How does a small helical protein grip a surface where greasy side chains lie among charges and the polar backbone of loops? It has to cover the hydrocarbon without leaving polar groups cut off from both water and a partner. The target here is PurS, a subunit of phosphoribosylformylglycinamidine synthase from Actinomycetota, and the binder is a 72-residue minibinder.

Target sequence: MARVVVDVMPKPEILDPQGKAVTGALGRLGFSGIAVRQGKRFELEVDGEVTPDRLADIERAASTLLANTVIETFDVRVEDDTEGTVDEAAPTALGGTDHPGHDIDHLDETR

Starting binder sequence: SEKAEKIRSLFFYIGENAEYFEDPEERRVGLRVARAYARGELSMKGRIEALREFAEVTQNPEVRELIYRIIN

Predicted structure:
């Protein structure tokens, strides 16, 4: 089994009403200076090898079903069994496994 | 069709977010049009008219421009 991750976020230029509601709630709880944008993560368990053709099919599925591409963007990455899930106790600064260009500052504020 | 898919995507956006719109008119119109769509009450012409009505009240200018680009 291989694992493919699809992260979906509102486009940067689109106001995110749910994230804005969370931002306001954090402010009321005393967590000021934090702006929140909300997204979705899909974890796909794929039988067999993730070939380039299969990855292209997954990318089409993401653009067709998983993301509302009119107002969202998505990122697809393959997690190798030898690297992907072993001991993910904390987000790593090493980001070298395959998570390109993701904005994680807001997610890290929950520490 | 591609246009029909984009129109569906706009209604999903509205339905997923309507209760979080801060502006009362945006929220009221958003809830109404999303519910009508979900109930199957809108013809294609009715969907376009509903999106135009929402575009007139939304407080998000990027979403307004996107709606007009898709329906016009």

All structures and binding effects described here are computed, not measured. Each round modifies the working design, the best variant so far.

## Round 1: Glu16

What does threonine in place of Glu16, in the binder's first helix, do? The calculation disfavors it. Glu16 makes a backbone hydrogen bond to target Gln18 and lies near the like-charged target Glu72. Threonine removes that charge, yet the variant cannot be placed reliably, perhaps because a beta-branched residue suits the helix poorly.

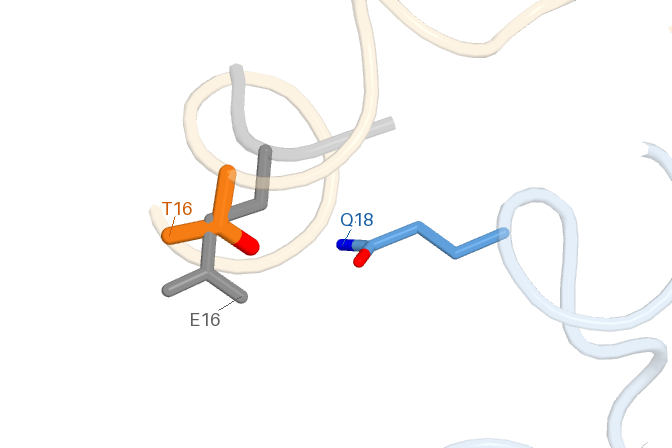
Threonine (new, orange) in place of Glu16 (old, gray), beside target Gln18 (blue). Only one of the repeated predictions is pictured each time, with dashes for its possible hydrogen bonds; the description keeps to bonds found in a majority of the models.

## Round 2: Tyr13 and Asn60

How do tryptophan in place of Tyr13 and phenylalanine in place of Asn60 fare together? The pair is disfavored. Binder Tyr13, in helix 1, rests on target Ile71, and the loop residue Asn60 on target Leu15. With both enlarged, no dependable binding arrangement emerges, and neither substitution can be blamed separately.

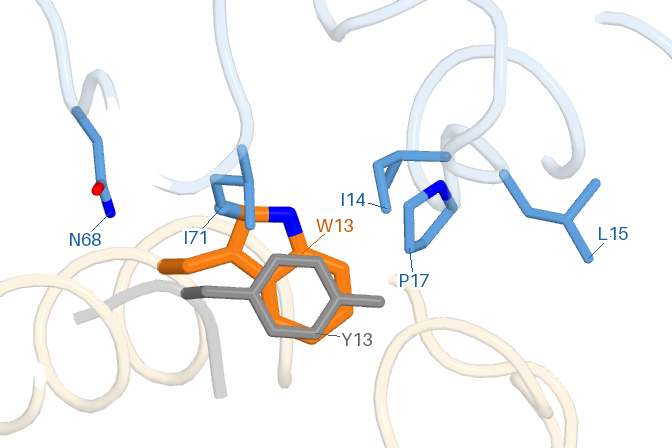
Tryptophan in place of Tyr13, with target Ile14, Leu15, Pro17, Asn68 and Ile71.

## Round 3: Tyr13

What about phenylalanine in place of Tyr13? The calculation is indifferent, so tyrosine stays. The ring keeps target Ile71 and adds target Pro17 as the binder shifts, while binder Asn17 gains a hydrogen bond to target Gln18. The tyrosine hydroxyl appears dispensable.

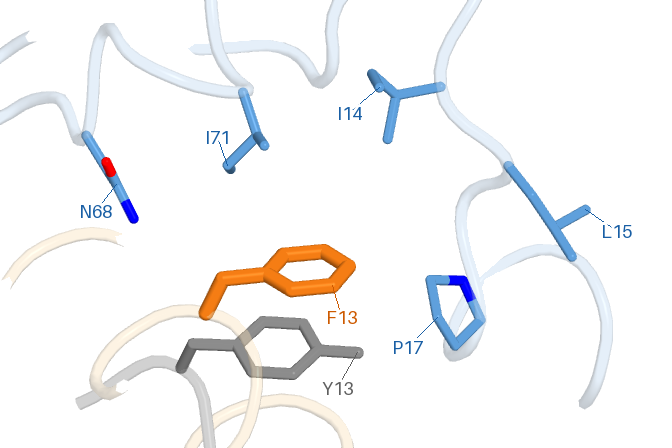
Phenylalanine in place of Tyr13, with target residues including Pro17 and Ile71.

## Round 4: Asn60

What follows from aspartate in place of Asn60? It is strongly favored and enters the working design. Asparagine simply leans on target Leu15; aspartate keeps that contact and hydrogen bonds to the leucine's backbone, with a shift in the binder's position. A carboxylate is a good acceptor for a loop's backbone NH, which plausibly explains the gain.

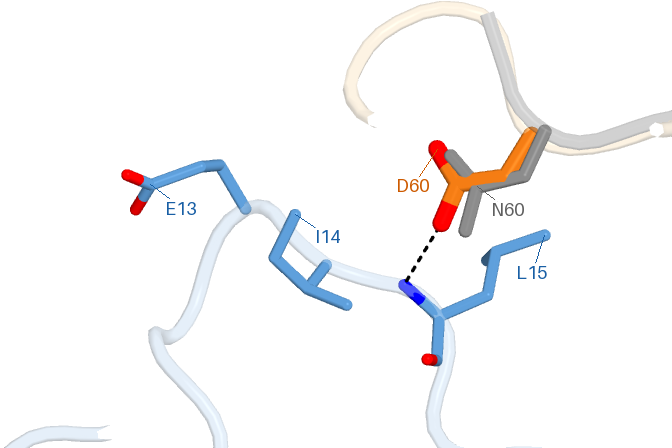
Aspartate in place of Asn60, beside target Glu13, Ile14 and Leu15.

## Round 5: Leu66

Does isoleucine in place of Leu66, in binder helix 4, matter? The calculation strongly disfavors it. Leucine sits against target Val70, whereas the variant has no convincing placement. Moving the branch nearer the backbone may disturb the fit in this particular design, though the contacts do not show how.

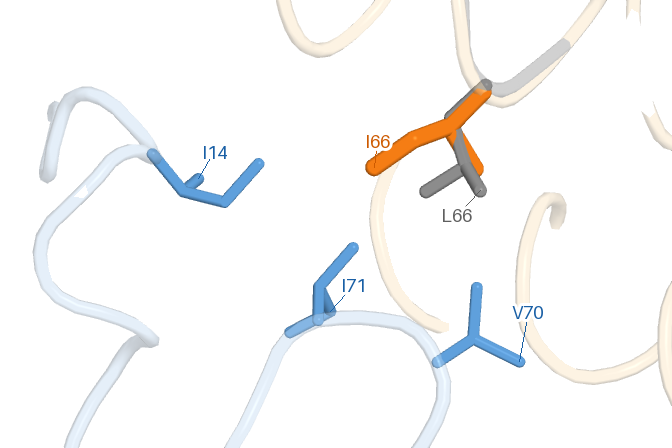
Isoleucine in place of Leu66, overlaid on the earlier pose, with target Ile14, Val70 and Ile71.

## Round 6: Glu22

How does lysine in place of Glu22, in a binder loop, compare? This charge reversal is heavily disfavored. Glutamate forms a salt bridge with target Lys20, and with lysine the modelled complex becomes uncertain. Repulsion between the two positive side chains is a likely cause.

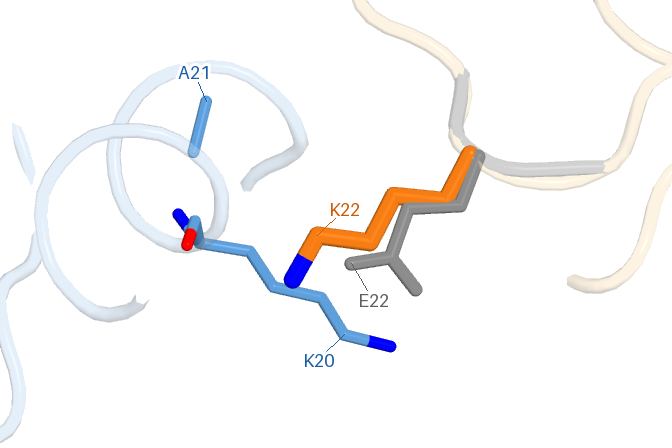
Lysine in place of Glu22, overlaid on the earlier pose, near target Lys20 and Ala21.

## Round 7: Ser9

What happens with leucine in place of Ser9, in binder helix 1? It is disfavored by a wide margin. Serine touches target Val70 and hydrogen bonds to target Asn68 through both backbone and side chain. The leucine variant finds no reliable position, suggesting too little room for its bulk.

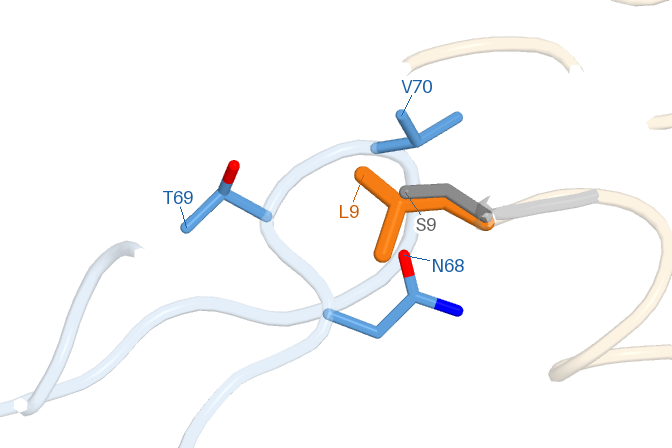
Leucine in place of Ser9, overlaid on the earlier pose, with target Asn68, Thr69 and Val70.

## Round 8: Phe12

And aspartate in place of Phe12, along the same helix? The calculation favors it, and Asp12 joins Asp60 in the working design. Old and new side chains alike only graze target Asn68, so the contacts do not explain the preference for a small acid over an aromatic ring.

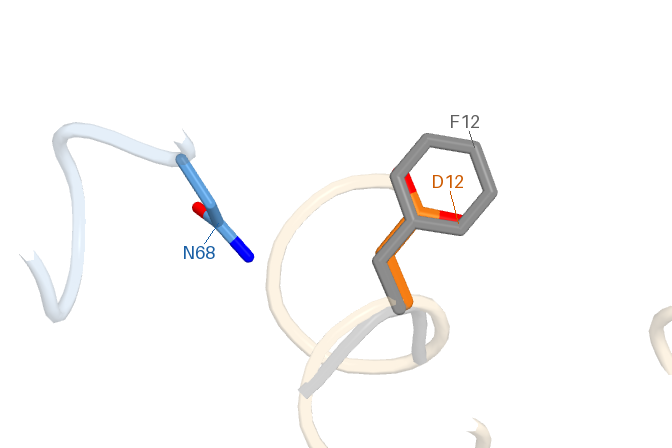
Aspartate in place of Phe12, near target Asn68.

## Round 9: Ser9

With Asp12 present, how does leucine in place of Ser9 fare? Again it is strongly disfavored. The binder adopts a different pose, in which leucine meets target Pro17 and Ile71 instead of Asn68 and Val70. These hydrophobic contacts apparently cannot make up for the arrangement that serine allows.

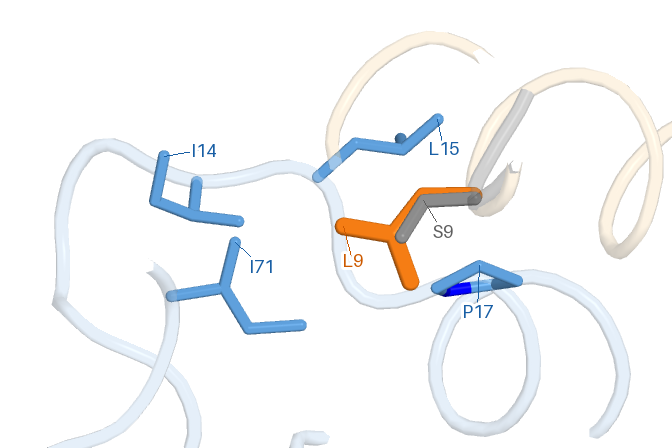
Leucine in place of Ser9, with the old binder overlaid on the new pose, near target Ile14, Leu15, Pro17 and Ile71.

## Round 10: Ser9

What does histidine in place of Ser9 bring? The calculation disfavors it sharply. Histidine can form hydrogen bonds, but no trustworthy arrangement replaces serine's fit against target Asn68 and Val70. Since polar and greasy replacements both lose, size is the likelier obstacle.

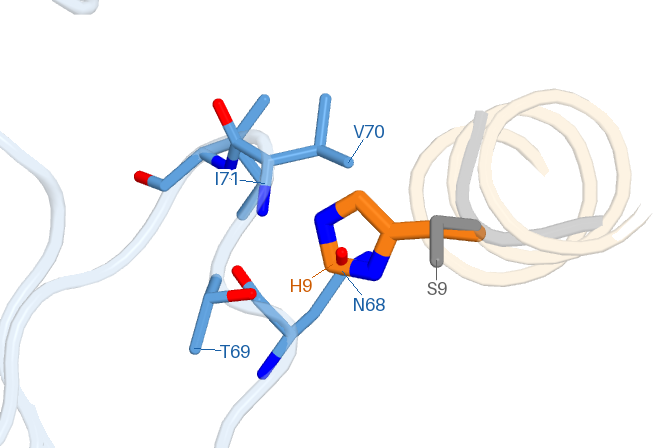
Histidine in place of Ser9, overlaid on the earlier pose, with target Asn68, Thr69, Val70 and Ile71.

## Round 11: Phe21

How is isoleucine in place of Phe21, in a binder loop, received? It is disfavored. Both residues lie against target Pro17, and the variant even gains a contact between binder Lys6 and target Val70. An aromatic face may suit the proline ring better than a branched chain does.

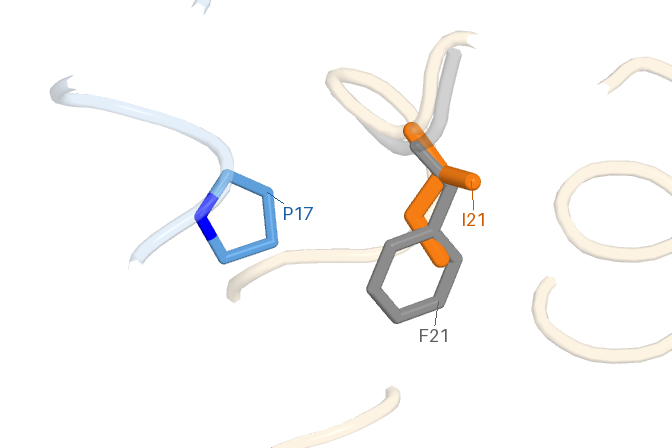
Isoleucine in place of Phe21, beside target Pro17.

## Round 12: Asn17 and Glu62

What comes of threonine in place of Asn17 with alanine in place of Glu62? The pair is neither favored nor disfavored, and is not kept. Binder position 17, in helix 1, still meets target Pro17, and position 62, in helix 4, still meets target Glu13. Binder Lys6 gains contact with target Val70, while Ser9 loses its side-chain hydrogen bond to target Asn68. These effects may be small or may cancel.

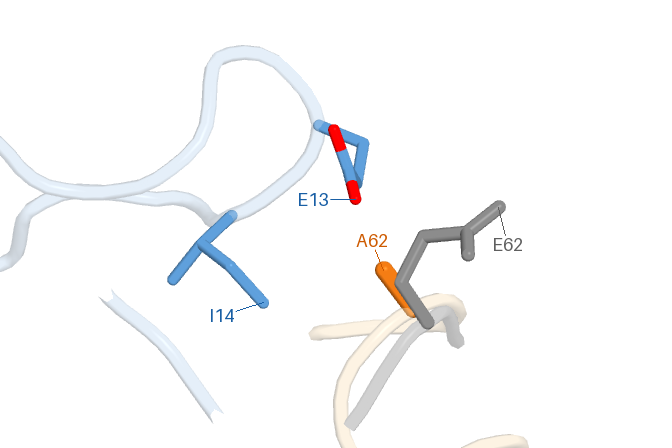
Alanine in place of Glu62, near target Glu13 and Ile14.

## Round 13: Asn17 and Asp60

What of tryptophan in place of Asn17 plus phenylalanine in place of Asp60? Together they are strongly disfavored. The original residues touch target Pro17 and Leu15 respectively, and the variant cannot be positioned with confidence. Phenylalanine cannot accept aspartate's hydrogen bond from the target backbone, but tryptophan's bulk could also contribute.

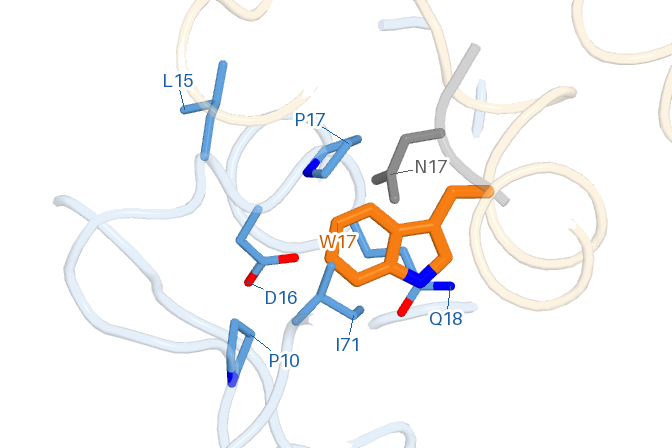
Tryptophan in place of Asn17, with target residues including Leu15, Pro17 and Gln18.

## Round 14: Glu62 and Leu66

How do alanine in place of Glu62 and isoleucine in place of Leu66 combine? The calculation favors the pair, and both enter the working design. Alanine keeps the contact with target Glu13 without bringing a like charge. Where leucine pressed on target Val70, isoleucine only brushes Ile14, Val70 and Ile71. Binder Lys6 and Leu10 now settle against Val70, and Ser9 gives up its side-chain hydrogen bond to target Asn68.

Isoleucine alone loses heavily in round 5, before Asp12 is present, and alanine belongs to a neutral pair in round 12. The benefit therefore seems to depend on context, and neither substitution earns sole credit.

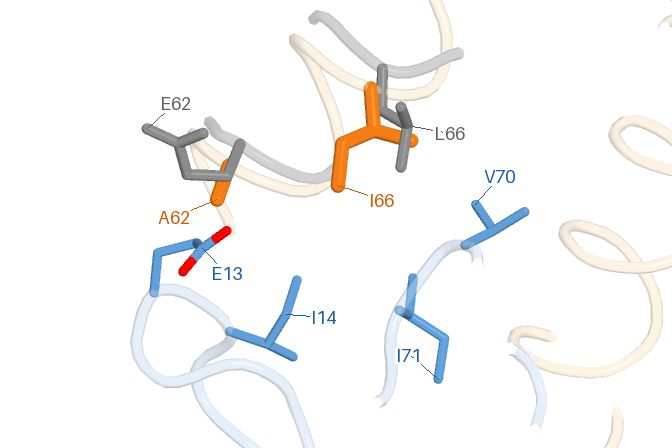
Alanine in place of Glu62 and isoleucine in place of Leu66, with target Glu13, Ile14, Val70 and Ile71.

## Round 15: Glu22

Does aspartate in place of Glu22 make a difference? The calculation has no real preference, so glutamate remains. Glu22 by now scarcely reaches target Lys20, whereas aspartate forms a salt bridge with it, and binder Asn17 gains a hydrogen bond to target Gln18. Such polar contacts may add little because they compete with water.

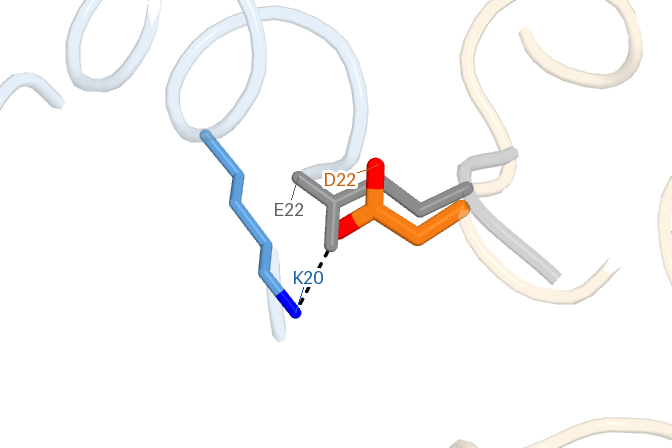
Aspartate in place of Glu22, beside target Lys20.

## Round 16: Tyr37

What is the effect of phenylalanine in place of Tyr37, in binder helix 2? The variant comes out about level and is not adopted. Neither residue keeps a steady contact with the target, which probably explains why the hydroxyl matters so little.

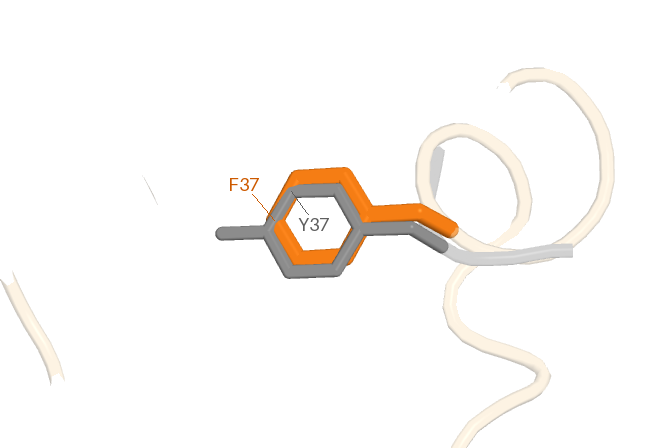
Phenylalanine in place of Tyr37, with no target residue close enough to draw.

## What the target wants

The best design carries Asp12, Asp60, Ala62 and Ile66. The calculation strongly favors it over the start and predicts its interface with confidence.

Final binder sequence: SEKAEKIRSLFDYIGENAEYFEDPEERRVGLRVARAYARGELSMKGRIEALREFAEVTQDPAVREIIYRIIN

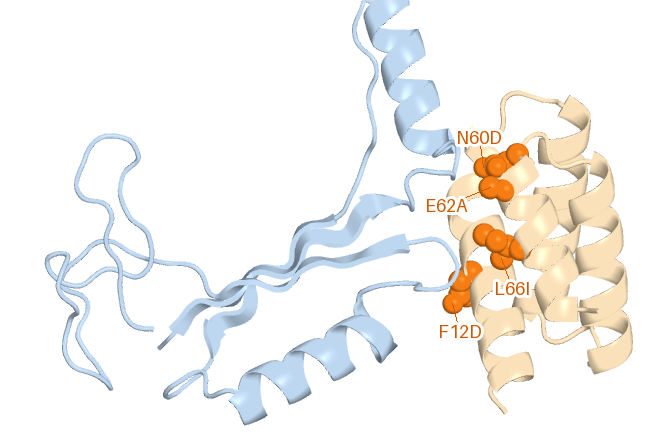
The whole final complex, with the target pale blue, the binder pale orange and the side chains that differ from the start as orange spheres.

Of the substitutions tried, the predictions most strongly favor aspartate at binder position 60, where it bonds to the backbone of target Leu15. In helix 1 they favor a small serine at position 9, whose backbone bond to target Asn68 persists even when its side-chain bond goes. They accept tyrosine or phenylalanine at 13 against target Ile71, and prefer glutamate to threonine at 16 beside target Gln18, and aspartate to phenylalanine at 12.

Target Pro17 is covered by binder Asn17, Tyr20 and Phe21, with the aromatic ring preferred to isoleucine at 21. Binder Lys6 and Leu10 cover target Val70, and binder Val63 meets target Ile14. Nearby, Ala62 and Ile66 are favored as a pair, while either acid serves at binder position 22.

The predictions argue against bulk at position 9, a positive charge facing target Lys20, and paired large aromatic substitutions at 60 and either 13 or 17. They also warn against assuming that isoleucine at 66 will suit a design without its accompanying changes.